Interviewer: The target is ADP-ribose pyrophosphatase YjhB, of the NUDIX family.

Target sequence: MQGSSPKGATEEKSRPLLRVRLFHFFFMLRRPMTLGVRGLVHDRKAGTVFLIRHTYLPGWQLPGGGVEVGETMEAALGRELSEEGNIAISGVPVLKSMHHNRQASRRDHVGLYLVEEFSQPAPKLPDSEIAEAGFFPLHALPEMTTPATRRRIAEVFEGVTPSPYW

Starting minibinder: SKDLEKAFLDFLKAQGMTKIEVILRLVDLVKTREFLDDPNSEEILKLMLRVSVKNGYMPEESAKAIFNIYESKKAQ

This is the structural model for those sequences.
Amino acid sequence: MQGSSPKGATEEKSRPLLRVRLFHFFFMLRRPMTLGVRGLVHDRKAGTVFLIRHTYLPGWQLPGGGVEVGETMEAALGRELSEEGNIAISGVPVLKSMHHNRQASRRDHVGLYLVEEFSQPAPKLPDSEIAEAGFFPLHALPEMTTPATRRRIAEVFEGVTPSPYW
Amino acid sequence: SKDLEKAFLDFLKAQGMTKIEVILRLVDLVKTREFLDDPNSEEILKLMLRVSVKNGYMPEESAKAIFNIYESKKAQ
């Protein structure tokens, strides 16, 4: 004769929804292929480029993010530059290169765009995702600028052969 | 619960995720409308962040930043 129905165990077992939702979100984390965009926003007159620093990772990087379902790469670029830089593209961005972004995922690919025609109505202020953002001289990038960012800048402006990797 | 935490850790290992990969995928998750609207989202996120920090996938400051993003998006 056994009786075991402790309330704590019953409540955890009566949460099959939590286990079901957790495993559902495992599936969403597995995404098979992702496509992203990054913008090299270059102020030709000032000789500067726009970099961001995220709250959740170290280092200065180019702004950008994932391409959403139903969105073109250029639309994603415009959305990400607006969100991360308060930057509005006013000309035609130039797709410079595509890279396998193996550091972020074995399934991630990133297009790099050069953006030289744009406006910025006001500086980008920090928020929950962006700790700091601004324009930096090409010849005086912040010390903690990531190697990938430095390589993309060299590939675009210094004739370095593009890497297939980010 | 311990069995759910083990399930997540086993998932991370099976996927072969790098530290940066875990951070970026969790940032994407907390920006997803389906996740934000789930009534279990906070409990799930806390579990994922706790396991990630405990097992060396991210430092505490990254986990705090991801949770701040979640709270910011939830309020919208």

Designer: The structures and binding effects here, however plausible, are computed rather than measured.

Interviewer: In the first trial, does F11M+I44M make this binder stickier?

Designer: No, it is predicted to be about equally sticky. In the binder's first helix, Phe11 lies against target Phe26, Leu29 and Arg30, while methionine shifts to Leu22, Phe23 and Phe26. In the third helix, Met44 keeps Ile44's target partners: Leu18, Arg21, Leu22 and Phe25. Both sites stay hydrophobic, which may be why little changes.

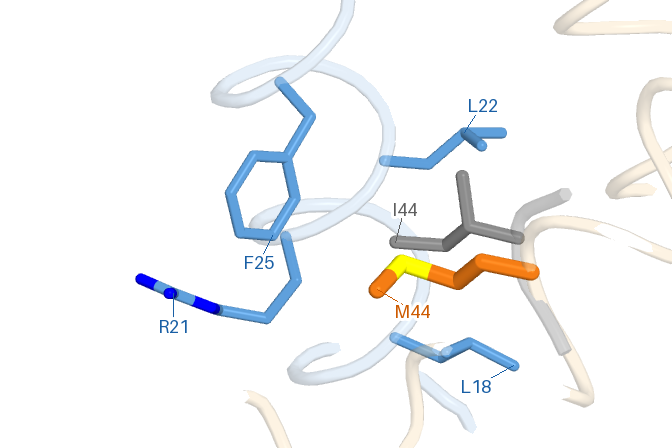
I44M with target Leu18, Arg21, Leu22 and Phe25; in close-ups the old side chain is gray, the new one orange and the target blue. The close-ups each come from a single predicted structure, whose polar contacts are dashed; some don't hold up in repeat predictions, and the text doesn't count them.

Interviewer: Would swapping the running best for the N68I variant improve our hit?

Designer: No, it is a lateral change in the predictions. Asparagine and isoleucine both just graze target Ser128 from the fourth helix, so the added hydrophobicity probably has little to bury against.

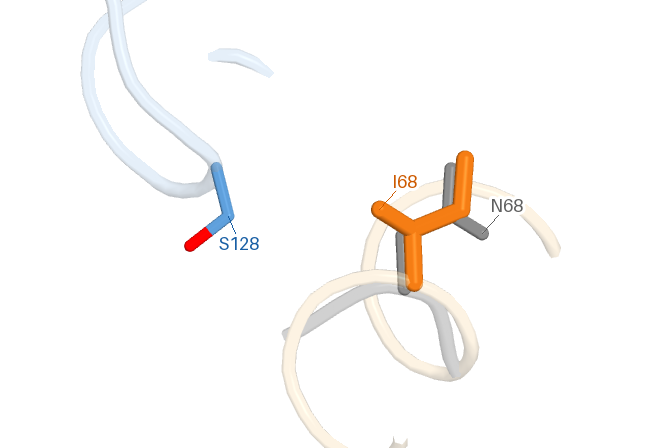
N68I with target Ser128.

Interviewer: Is S62I likely to gain or lose affinity?

Designer: Neither; predicted affinity holds. Binder Ser62, in the fourth helix, hydrogen-bonds to the backbone of target Tyr56. Isoleucine has no hydroxyl and only brushes that residue, so the bond seems dispensable.

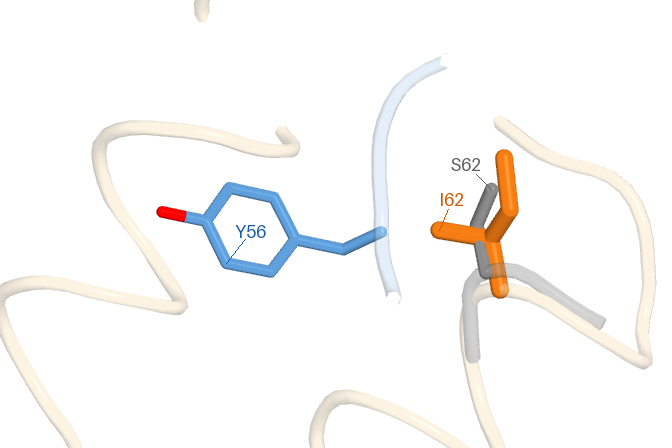
S62I with target Tyr56.

Interviewer: What does F11Y do to the strength of the complex?

Designer: Nothing notable is predicted. Tyrosine keeps the packing on target Phe26 and Leu29 and adds a hydrogen bond to Phe26's backbone, but loses Arg30. The new bond may only repay the cost of taking a hydroxyl out of water.

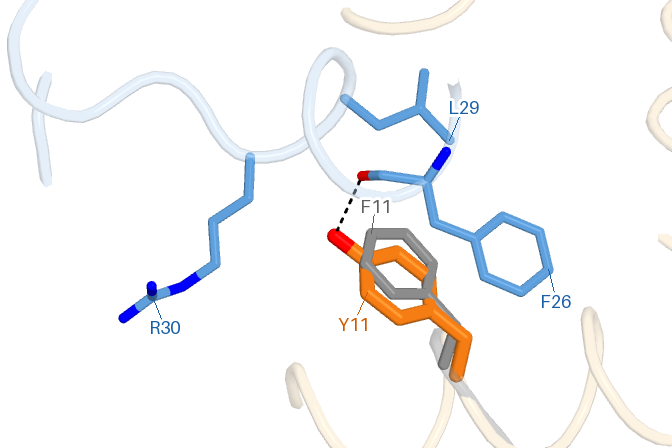
F11Y with target Phe26, Leu29 and Arg30.

Interviewer: Does R25I make the binder stickier?

Designer: No, its modelled grip is about the same. Binder Arg25, in the second helix, rests on target Leu29 and Arg31, putting two positive charges close together. Isoleucine keeps only Leu29, so relieved repulsion and lost packing may cancel.

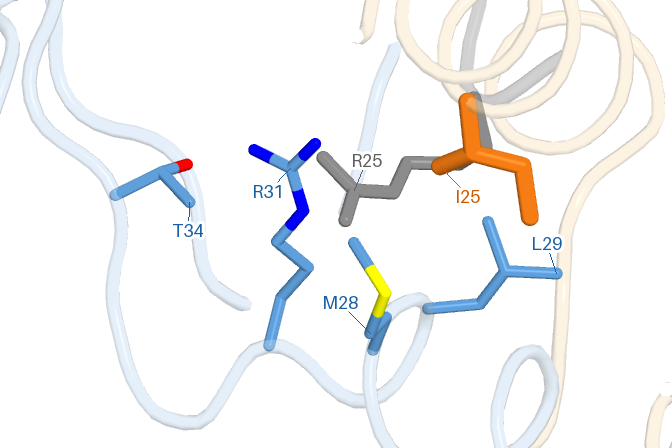
R25I with target Met28, Leu29, Arg31 and Thr34.

Interviewer: Would the M17F variant improve our hit?

Designer: Yes, it is a predicted improvement and becomes the running best. The contacts don't explain why: Met17, in the loop after the binder's first helix, packs against target Leu29, which phenylalanine hardly reaches. Perhaps the ring steadies the loop.

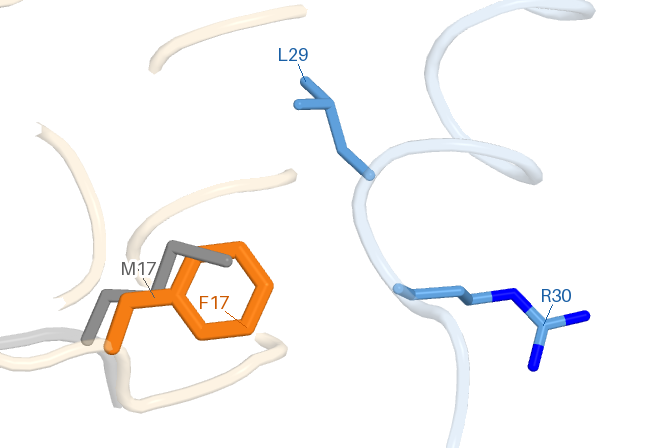
M17F with target Leu29 and Arg30.

Interviewer: Assess whether R25Y+L29V is likely to gain or lose affinity.

Designer: It is predicted to lose a great deal, so we keep the running best. There, binder Arg25 hydrogen-bonds to the backbone of target Leu29, and the binder's own Leu29, also in the second helix, sits against target Met28 and Leu29. The variant has no reliable docked arrangement, and this trial can't separate the two mutations.

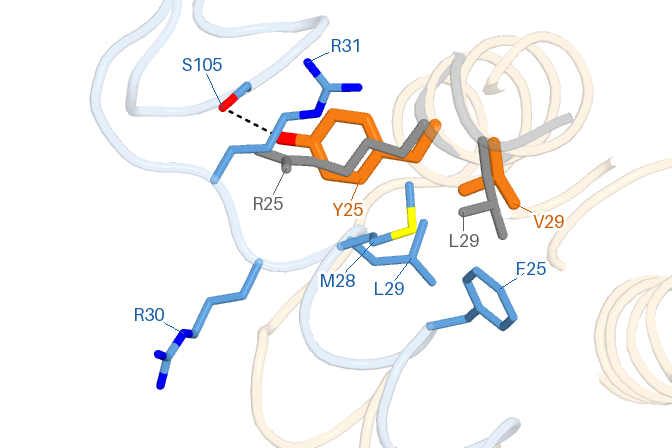
R25Y+L29V with target Phe25, Met28, Leu29, Arg30, Arg31 and Ser105.

Interviewer: What does E43R do to the complex's strength?

Designer: Nothing notable, by the computation. Binder Glu43, in the third helix, leans on target Leu18, while arginine just skims it. Tolerating a charge reversal suggests a peripheral position.

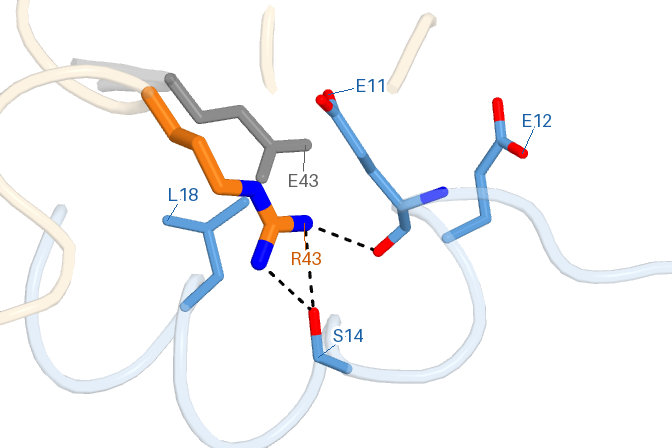
E43R with target Glu11, Glu12, Ser14 and Leu18.

Interviewer: Is the binder stickier with F35Y?

Designer: No, it is expected to stick about equally. Either ring packs against target Phe25 from the loop after the binder's second helix, and the hydroxyl finds no bonding partner on the target.

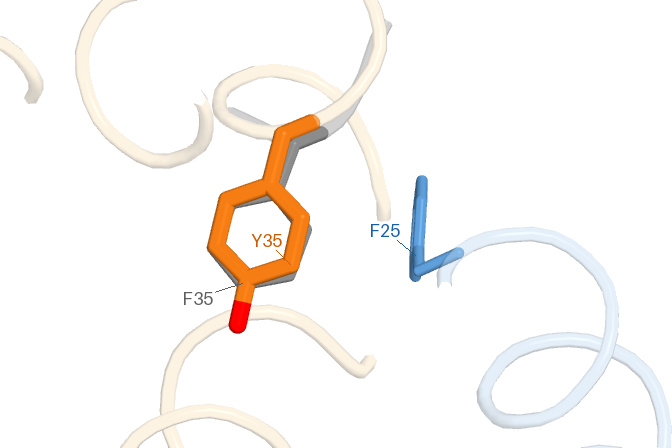
F35Y with target Phe25.

Interviewer: Would switching to L29M improve our hit?

Designer: No, the predicted move is sideways. Methionine keeps leucine's contacts with target Met28 and Leu29 and also reaches Phe25. Elsewhere, binder Glu34 loses its salt bridge to target Arg21, possibly offsetting that.

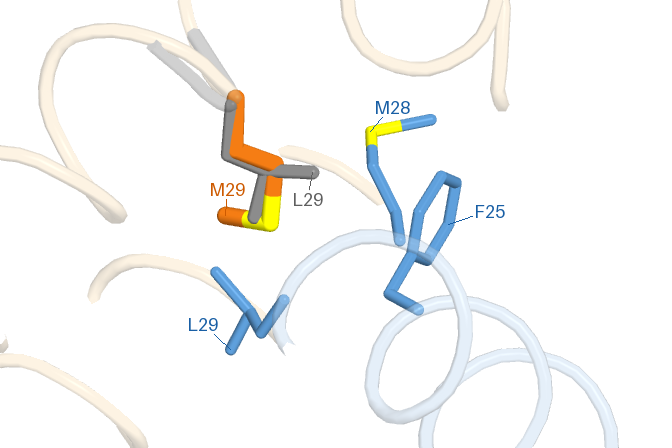
L29M with target Phe25, Met28 and Leu29.

Interviewer: Should L29I gain or lose affinity?

Designer: Probably neither, according to the predictions. Isoleucine likewise adds target Phe25 to Met28 and Leu29, and the same salt bridge goes. This greasy patch seems to accept several side-chain shapes.

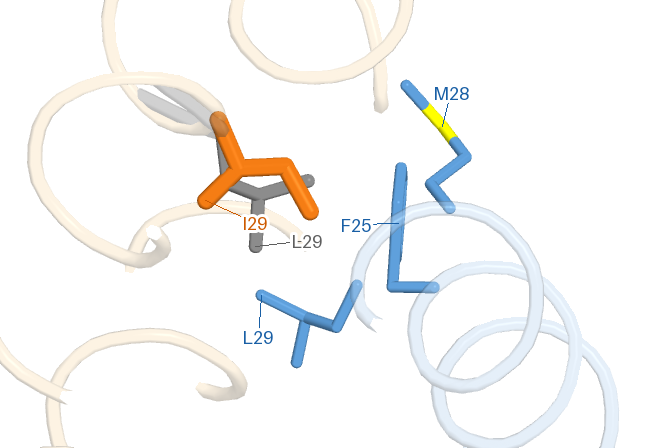
L29I with target Phe25, Met28 and Leu29.

Interviewer: How does D3E affect the strength of the complex?

Designer: It has no notable computed effect. Near the start of the binder's first helix, either acid forms a salt bridge with target Arg19, so the extra carbon preserves the same chemistry.

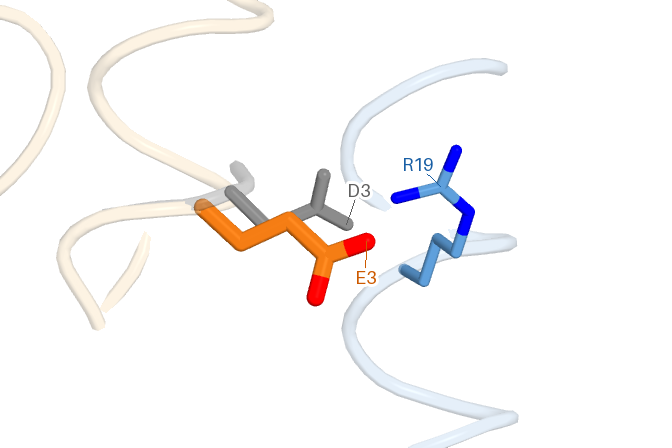
D3E with target Arg19.

Interviewer: Does Q15I make it stickier?

Designer: No, predicted binding stays level. Both side chains lie against target Arg30 from the binder's first helix, suggesting this contact doesn't need glutamine's amide. Binder Phe17 also picks up target Leu29, without evident benefit.

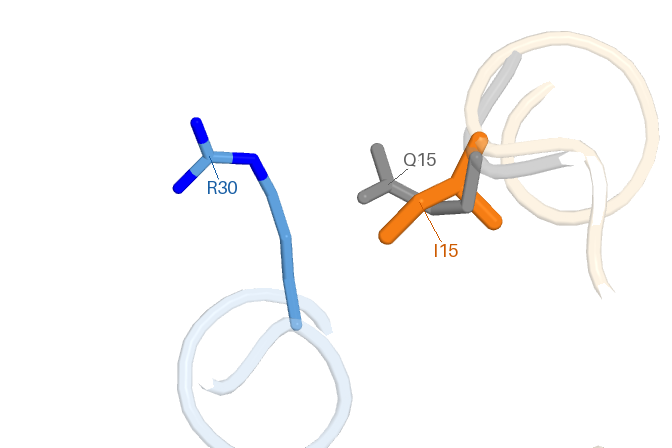
Q15I with target Arg30.

Interviewer: Would swapping in F8Y+L26M improve our hit?

Designer: Yes, the predictions show an improvement, and both carry forward. In the first helix, Tyr8 keeps target Phe26 but gives up phenylalanine's contact with Leu29. In the second, Met26 touches target Leu29 as leucine does. Those contacts don't account for the gain, and neither mutation can be credited alone.

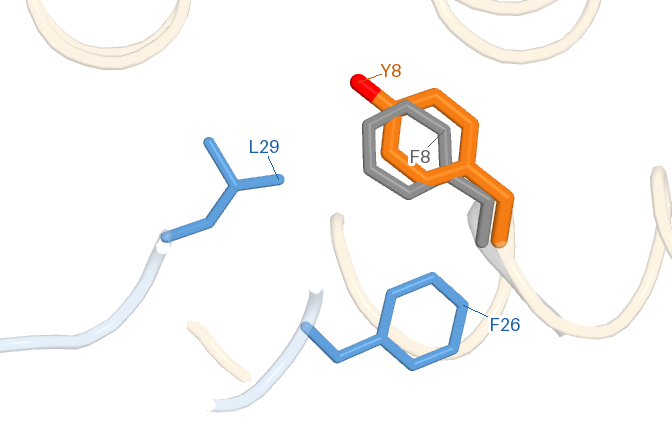
F8Y with target Phe26 and Leu29.

Interviewer: Is F11L+F17P likely to gain or lose affinity?

Designer: It is predicted to lose affinity, so the running best stands. Leu11 trades target Leu29 and Arg30 for Phe23 and Phe27, keeping Phe26. Binder Phe17 now rests on target Arg30, whereas proline makes no lasting contact. Binder Arg25 also loses its hydrogen bonds to the backbone of target Leu29 and Arg31. Proline may distort the loop, but the mutations aren't separated.

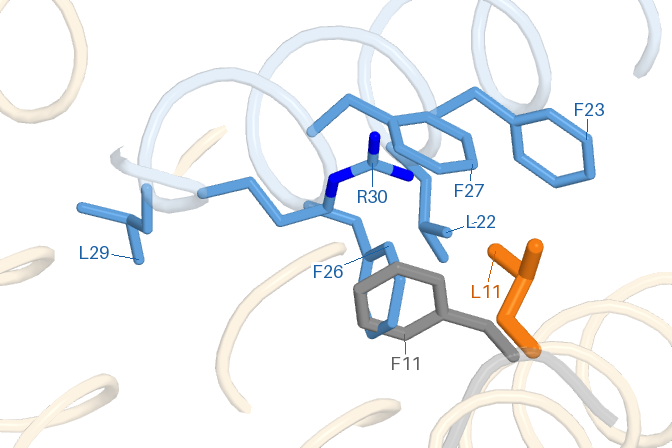
F11L with target Leu22, Phe23, Phe26, Phe27, Leu29 and Arg30.

Interviewer: What does L29V alone do to the complex?

Designer: It strengthens the modelled complex and joins the running best. Valine keeps target Met28 and Leu29, while binder Glu34 gains a salt bridge to target Arg31 and some packing elsewhere disappears. Since methionine and isoleucine are neutral here, smaller size may allow better seating. This also casts suspicion on R25Y in the earlier pair, though the background has changed since.

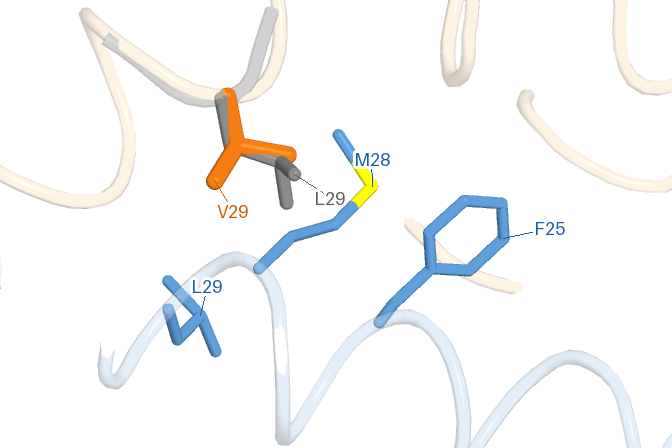
L29V with target Phe25, Met28 and Leu29.

Interviewer: Does T18S+F35R make the binder stickier?

Designer: Yes, it is predicted to be stickier, and both are kept. Loop position 18 only grazes target Gln103 with either residue, and Arg35 gives up phenylalanine's packing on target Phe25 without finding a steady partner. However, binder Asp28 gains a salt bridge to target Arg31, Val29 reaches target Phe25, and Met26 regains target Leu29. The benefit may be indirect, and can't be assigned to either mutation.

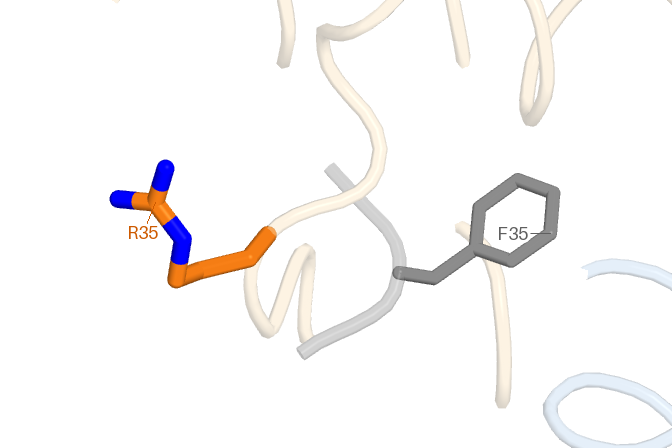
F35R, with the old binder laid onto the new pose and no target residue close enough to draw.

Interviewer: Which design is best overall?

Designer: That last one, carrying F8Y+M17F+T18S+L26M+L29V+F35R. It is predicted to bind far better than the start, with a confidently modelled interface.

Final sequence: SKDLEKAYLDFLKAQGFSKIEVILRMVDVVKTRERLDDPNSEEILKLMLRVSVKNGYMPEESAKAIFNIYESKKAQ

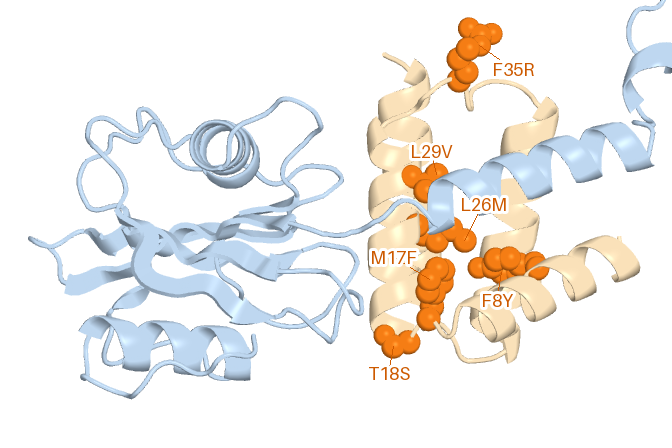
The whole final complex, with the target pale blue, the binder pale orange and side chains that differ from the start as orange spheres.

Interviewer: What does this target want from a binder?

Designer: The predictions favor hydrophobic cover for the target's helical Leu18, Leu22, Phe25, Phe26 and Leu29. Binder Leu4, Tyr8, Phe11, Met26, Ile44, Leu45 and Met48 provide it, with small valine preferred at position 29. At a second patch, binder Ile23, Leu24, Val27, Ala65 and Ile69 gather around target Tyr56 and Leu57, though these go unvaried.

Around the edges, the favored design pairs opposite charges: binder Asp28 with target Arg31, Asp38 with target Arg21, and Lys31 and Lys73 with target Glu129. Binder Arg25 hydrogen-bonds to the target backbone, although isoleucine is tolerated early on.

The predictions also favor phenylalanine over methionine at binder position 17, and argue against R25Y+L29V and F11L+F17P as pairs. Adding hydrophobic side chains at binder positions 15, 62 or 68 brings no expected gain.